Designing a minibinder for a Rhodococcus head-tail adaptor protein

The target is a head-tail adaptor protein from an unclassified Rhodococcus.

Target sequence: MVAGYTSMIEIERPVITRDSYGNDVIDWDDAELTPVPLPVSMQPLSQTESGENEFRQTVTTGYRVISQAGVDIDVLDTDRVRWAGQSYDVTQIGRWPHPMILNAVHHIEIQLEKVTG

Starting binder: ESMLERLLRKMIEALRQGDIELAMRYNREIVTYYTNEVPPGDREARRIVRRAMRLMEEALERAAQQ

In silico complex, binder last:
Amino acid sequence: MVAGYTSMIEIERPVITRDSYGNDVIDWDDAELTPVPLPVSMQPLSQTESGENEFRQTVTTGYRVISQAGVDIDVLDTDRVRWAGQSYDVTQIGRWPHPMILNAVHHIEIQLEKVTG
Amino acid sequence: ESMLERLLRKMIEALRQGDIELAMRYNREIVTYYTNEVPPGDREARRIVRRAMRLMEEALERAAQQ
């Protein structure tokens, strides 16, 4: 086991179809859920609520997912990540190149934001 | 007993013995089998996979506290 990687996630991939006008229609109700076989690190992101008085509070609305060394994840920036019973929009994907193997990925980082609606 | 049920049983046995690495190998086999061999819409298979994922997460969190 690898220290700091304790979370199990699923990739939620929507069904994309075309309507009668040729527009893409995104269907989350029939989304394919693909479990990721290896644990990841889920790092919470902090945000400060704006417009409040002197009692500011940090509200976590997103996470950064970090894969283990040598591990990539089949994820698209149009996907969601499901973790702990909640869905998160993928907002950014960063793939870090492997230092020893040409054209290989050392690890992937996925920035997530909680789905609001 | 299905393939997923057998793999889950072996994973649980590994966890009971405290063999986290063996449990992780079974968890990977469960996920891989589910992704490659199980048709969409199999509700029981999804239940098994999600249970394996929850057990793995709980075991990893417990081990990290040591």
């Amino acid at each position: 086991m690898v220290a700091g990687y304790t979370s199990m996630i699923e990739i939620e991939r929507p069904v994309i179809t075309r309507d009668s006008y040729g527009n893409d229609v995104i269907d989350w109700d029939d989304a394919e859920l693909t479990p990721v076989p290896l644990p990841v690190s889920m790092q919470p992101l902090s945000q400060t609520e704006s417009g409040e008085n002197e009692f500011r509070q940090t509200v976590t609305t997103g996470y950064r997912v970090i894969s283990q060394a040598g591990v990539d994840i089949d994820v698209l920036d149009t996907d969601r990540v499901r973790w702990a019973g909640q869905s998160y929009d993928v907002t950014q994907i960063g793939r870090w190149p492997h230092p020893m193997i040409l054209n290989a990925v050392h690890h992937i980082e996925i920035q997530l934001e909680k789905v609001t609606g | 007993e299905s393939m997923l049920e057998r793999l889950l049983r072996k994973m649980i046995e590994a966890l009971r013995q405290g063999d986290i690495e063996l449990a992780m190998r079974y968890n990977r086999e469960i996920v891989t089998y589910y992704t490659n061999e199980v048709p969409p819409g199999d509700r029981e298979a999804r239940r098994i996979v999600r249970r394996a994922m929850r057990l793995m997460e709980e075991a990893l969190e417990r081990a990290a506290q040591q």

None of these binders has been made or tested; all structures and binding effects are computed predictions.

1. Binder Met24 rests against target Met1 and Pro39. Is Met24→Trp predicted to bind more poorly than the starting design? Yes, far more poorly. No reliable bound arrangement emerges, perhaps because a rigid indole cannot fit where flexible methionine does.

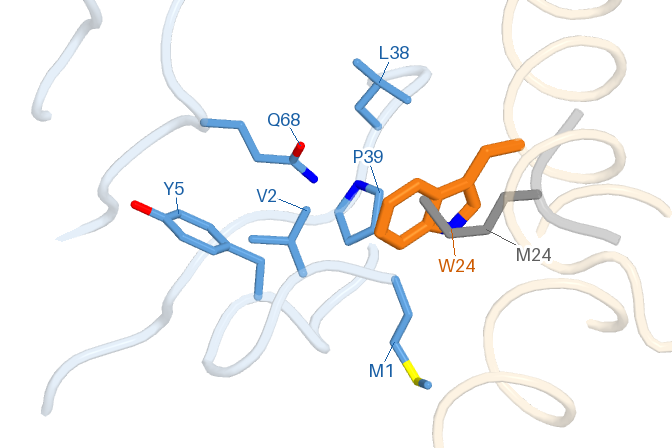
Met24→Trp near target Met1, Leu38 and Pro39, with the old side chain gray, the new one orange and target residues blue. Each close-up shows one of several predicted models, with close polar atoms joined by dashes; some don't hold up in repeat predictions, and the text doesn't count them.

2. Binder Ile20 contacts target Met1, while binder Arg46 grazes target Leu33. Ile20→Thr + Arg46→Phe is predicted to leave binding about the same: true or false? False; modelled binding is much worse, with no convincing placement. Either the lost hydrophobic bulk or the lost charge could be responsible.

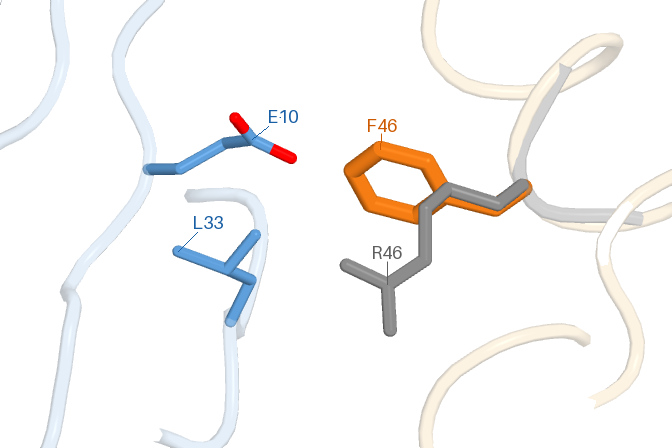
Arg46→Phe, overlaid on the earlier pose, near target Glu10 and Leu33.

3. Binder Glu21 touches target Met1 and hydrogen-bonds to its backbone, and binder Met56 lies against target Met8. What is the predicted verdict on Glu21→Asp + Met56→Tyr? Strongly unfavorable, and the docking becomes uncertain. Aspartate may fall short, or tyrosine may crowd its neighbors.

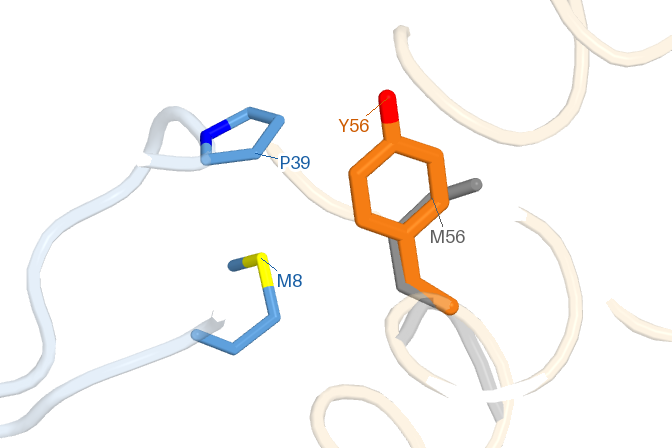
Met56→Tyr, overlaid on the earlier pose, beside target Met8 and Pro39.

4. Binder Val31, in the second helix, sits against target Pro35 and Pro37. Should Val31→Ile help, hurt or be neutral in the model? It helps, and is carried forward. Isoleucine keeps both prolines and reaches target Val36, so its extra carbon probably covers this nonpolar stretch more fully.

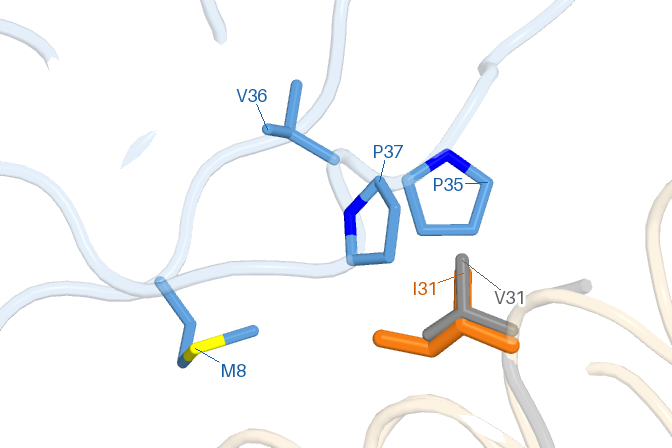
Val31→Ile beside target Pro35, Val36 and Pro37.

5. Binder Thr35 only brushes target Pro35. Is Thr35→Tyr expected to bind more poorly than the best design so far? Yes, by a wide margin, and it finds no dependable position. So light a contact explains little, though there may be no room for a large ring.

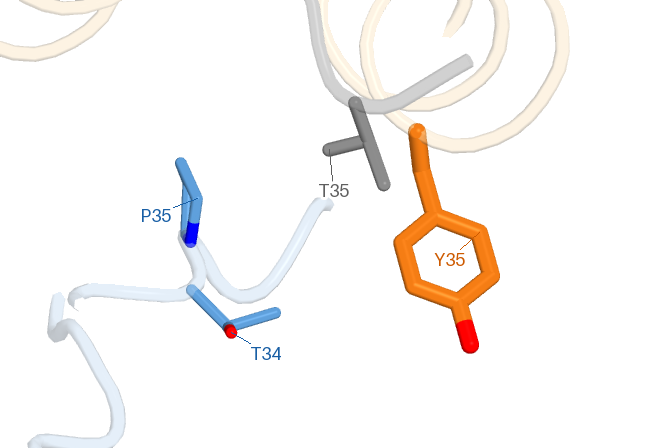
Thr35→Tyr near target Thr34 and Pro35.

6. Binder Glu57, in the third helix, touches target Ser7 and Met8 and hydrogen-bonds to the Met8 backbone and to target Trp83. Glu57→Gln leaves predicted binding about equal: true or false? False; it is worse. Glutamine retains Ser7 and the backbone bond but loses the Met8 packing and the Trp83 bond. The charged carboxylate may be the better hydrogen-bond acceptor here.

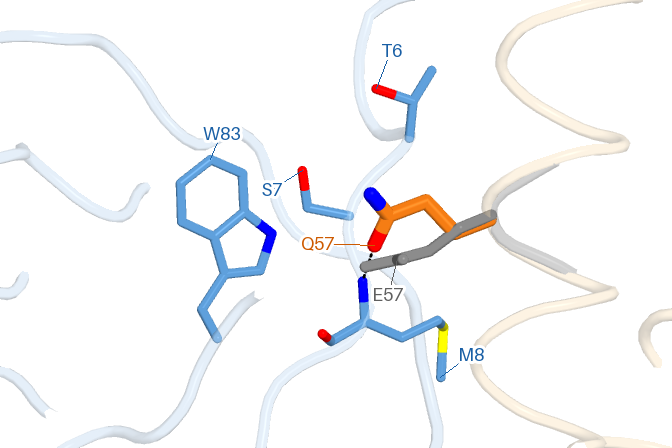
Glu57→Gln among target Ser7, Met8 and Trp83.

7. Binder Thr35 skims target Pro35, and binder Arg50 forms a salt bridge with target Glu10 while lying near the like-charged target Arg82. What is the computed verdict on Thr35→Tyr + Arg50→Tyr? Very unfavorable, with no trustworthy complex. Tyr35 does comparable harm alone, so the cost of giving up the salt bridge cannot be read from this step.

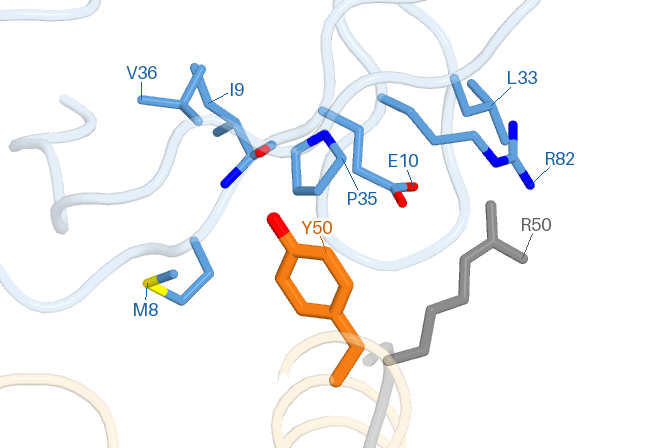
Arg50→Tyr near target Glu10, Pro35 and Arg82.

8. Binder Met53 nestles among target Met8, Ile9, Glu10 and Pro35. Is Met53→Thr predicted to help, hurt or change nothing? It hurts badly, and the binder has no clear placement. Short, polar threonine probably leaves a gap in the middle of the interface.

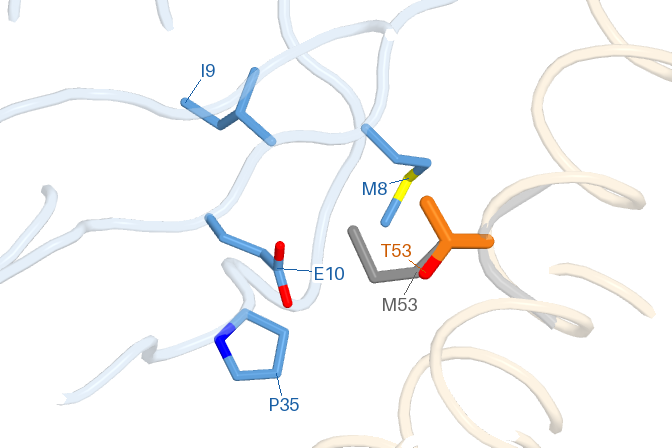
Met53→Thr, overlaid on the earlier pose, with target Met8, Ile9, Glu10 and Pro35.

9. Binder Ile31 covers target Pro35, Val36 and Pro37, and binder Thr35 lies at the edge of that Pro35. Is Ile31→His + Thr35→Tyr a poorer predicted binder than the best design so far? Yes, much poorer, with its docking unresolved. Tyr35 alone is enough to cause this, so histidine's own effect remains unknown.

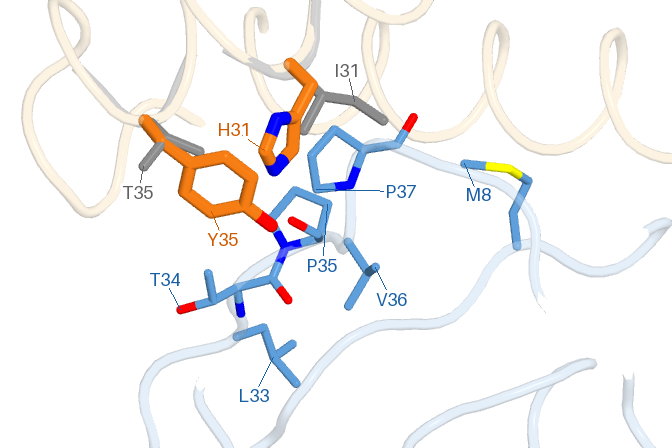
Ile31→His + Thr35→Tyr, overlaid on the earlier pose, along target Thr34, Pro35, Val36 and Pro37.

10. Binder Asn27 makes slight contact with target Met8 and Pro37, while binder Ile31 covers target Pro35 to Pro37. Asn27→Ser + Ile31→His is expected to bind about as well as the best design so far: true or false? False; predicted binding improves, and both mutations are kept. The binder shifts on the target. Ser27 hydrogen-bonds to the target's Pro37 backbone, and His31 leans on target Pro37 and Leu38 and bonds to the Asp72 backbone. Binder Arg28 gains a bond to the target's Ala69 backbone and binder Arg46 a salt bridge with target Glu32, while binder Tyr34 leaves target Pro35. The new polar contacts plausibly drive the gain, though neither mutation can be credited alone.

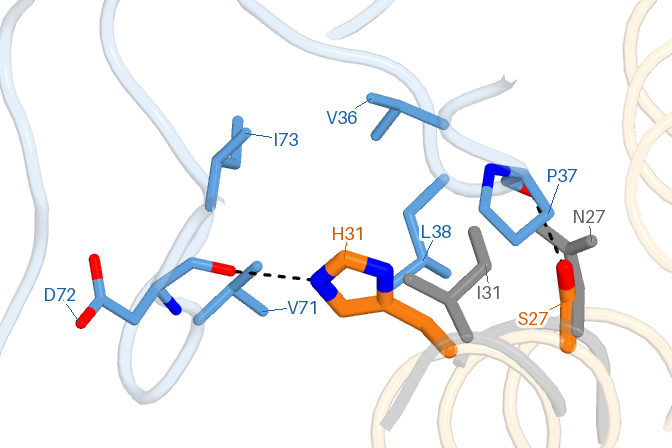
Asn27→Ser + Ile31→His near target Pro37, Leu38 and Asp72, with the old binder overlaid on the new pose.

11. Binder Arg28 lies along target Leu38 and bonds to the Ala69 backbone. Binder Arg50 pairs with target Glu10, bonds to the Leu33 backbone and touches Pro35. What is the predicted verdict on Arg28→Leu + Arg50→Leu? Far weaker binding, with no credible arrangement. Leucine side chains form neither hydrogen bonds nor salt bridges, and either loss could matter.

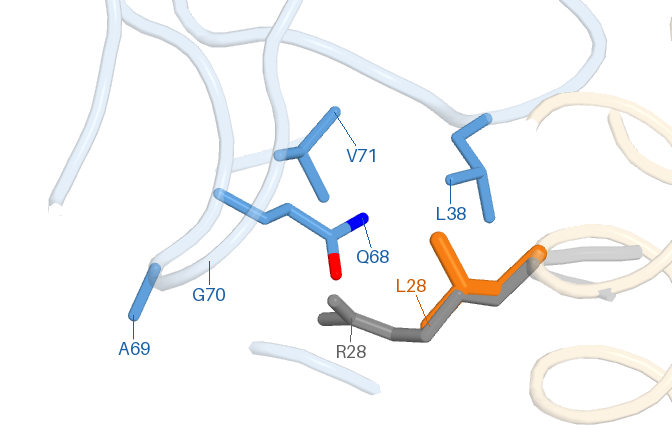
Arg28→Leu, overlaid on the earlier pose, near target Leu38, Ala69 and Val71.

12. Binder Ile20 now hardly reaches target Met1, and binder Arg28 holds its contacts with target Leu38 and Ala69. Does Ile20→Val + Arg28→Met help, hurt or leave modelled binding unchanged? It hurts greatly, and the placement is unreliable. With step 11, this suggests arginine's polar tip matters, although Arg28 is never changed alone.

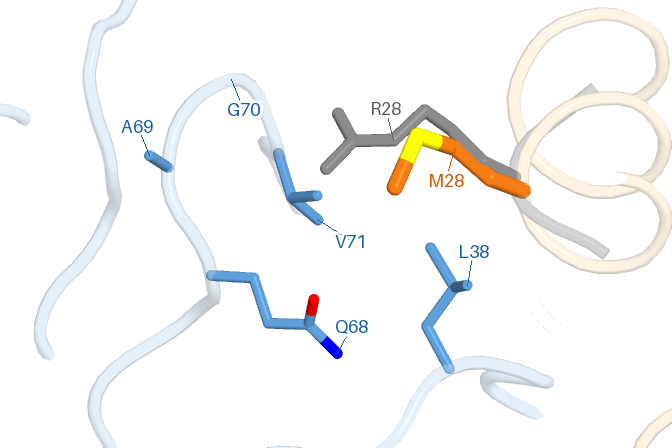
Arg28→Met near target Leu38, Ala69 and Val71.

13. Binder Val49 touches target Pro35 and Pro37, and binder Met53 meets target Met8, Glu10 and Pro35 to Pro37. Is Val49→Leu + Met53→Phe predicted to bind more poorly than the best design so far? No, it binds better in the model, and both mutations stay. Leu49 keeps the prolines, while Phe53 keeps methionine's partners and adds target Ile9. Binder Arg46 gains hydrogen bonds to target Thr34 and the Leu33 backbone, though binder Arg50 loses its own bond to Leu33. Together, the larger side chains probably fill the central patch better.

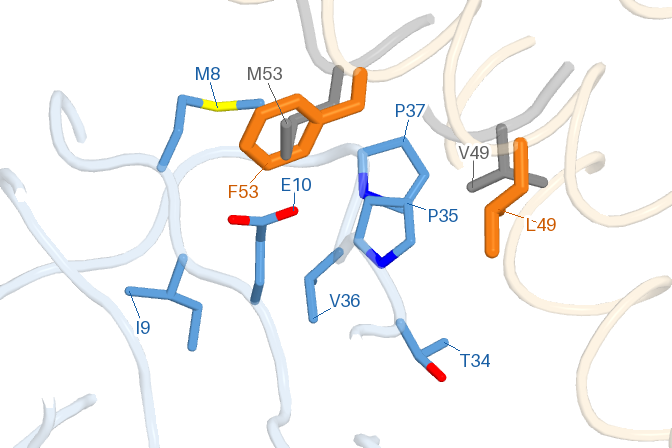
Val49→Leu + Met53→Phe against target Met8, Ile9, Pro35 and Pro37.

14. Binder His31 touches target Pro37 and Leu38 and bonds to the Asp72 backbone, while binder Leu49 rests on target Pro35 and Pro37. His31→Tyr + Leu49→Val leaves predicted binding about equal: true or false? True, so the best design so far stands. Tyr31 contacts target Val36, Pro37 and Ile73 and bonds to the Asp74 backbone, apparently trading one anchor for another. Val49 still reaches both prolines, hinting that Phe53 matters more in step 13, though opposing effects could cancel here.

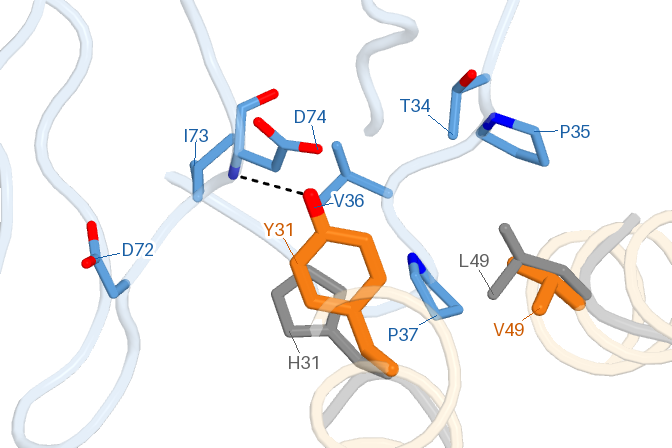
His31→Tyr + Leu49→Val near target Pro35, Pro37, Asp72 and Asp74.

15. Binder Met24 rests on target Pro39, and binder Ser27 bonds to the target's Pro37 backbone. What is the modelled verdict on Met24→Glu + Ser27→Met? Heavily unfavorable, with no settled position. The pair puts a charge beside nonpolar proline and swaps a small hydrogen-bond donor for a long chain; either may be costly.

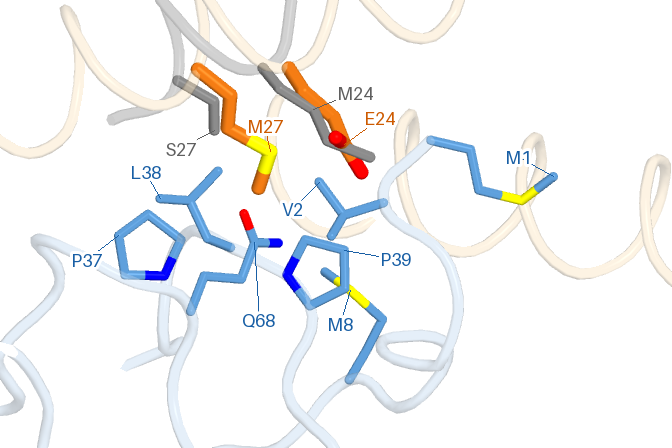
Met24→Glu + Ser27→Met near target Pro37, Leu38 and Pro39.

16. Binder Met56 spans target Met8, Pro37 and Pro39. Is Met56→Phe expected to help, hurt or be neutral? It hurts. Phenylalanine retains only Pro39, while binder Met24 loses that proline and binder Arg28 loses target Val71. A rigid ring seems to fit less well than flexible methionine, consistent with the tyrosine in step 3.

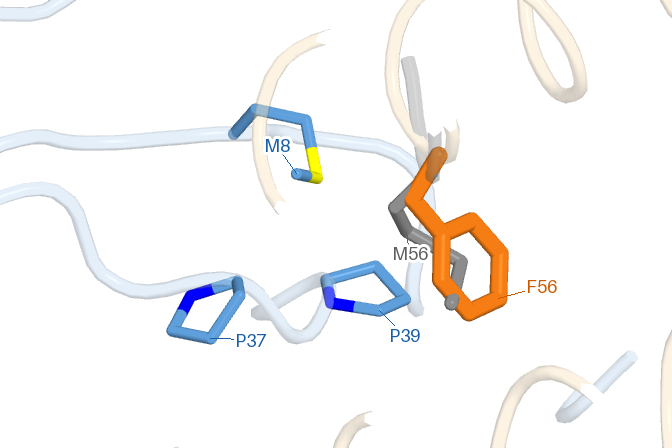
Met56→Phe beside target Met8, Pro37 and Pro39.

The best design overall comes from step 13. It carries Asn27→Ser + Val31→His + Val49→Leu + Met53→Phe and is predicted to bind far better than the starting design, with a confidently modelled interface.

Final binder: ESMLERLLRKMIEALRQGDIELAMRYSREIHTYYTNEVPPGDREARRILRRAFRLMEEALERAAQQ

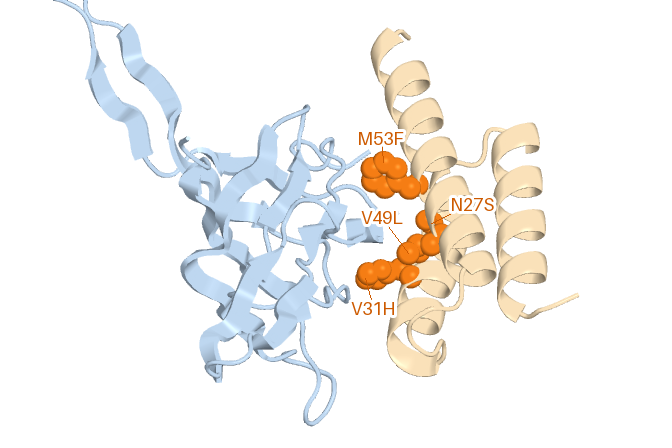
The final complex, with the target pale blue, the binder pale orange and side chains that differ from the start as orange spheres.

The predictions favor a close hydrophobic fit over the target's Met8 and its Pro35 to Pro39 stretch. On the binder, that means a large nonpolar residue such as phenylalanine at 53, leucine or valine at 49, and flexible methionines at 24 and 56, with Leu60 alongside.

Around this patch they favor polar anchors: a small donor such as binder Ser27 for the target's Pro37 backbone, and histidine or tyrosine at binder position 31 to reach the backbone of target Asp72 or Asp74. Binder Arg46 and Arg50 complement target Glu32 and Glu10, and Arg28 lies along target Leu38 and Val71. These arginines look worth keeping, though the evidence comes only from paired mutations.

The clearest things to avoid on the binder, each predicted to weaken binding by itself, are tryptophan at 24, tyrosine at 35, threonine at 53, phenylalanine at 56 and glutamine in place of Glu57.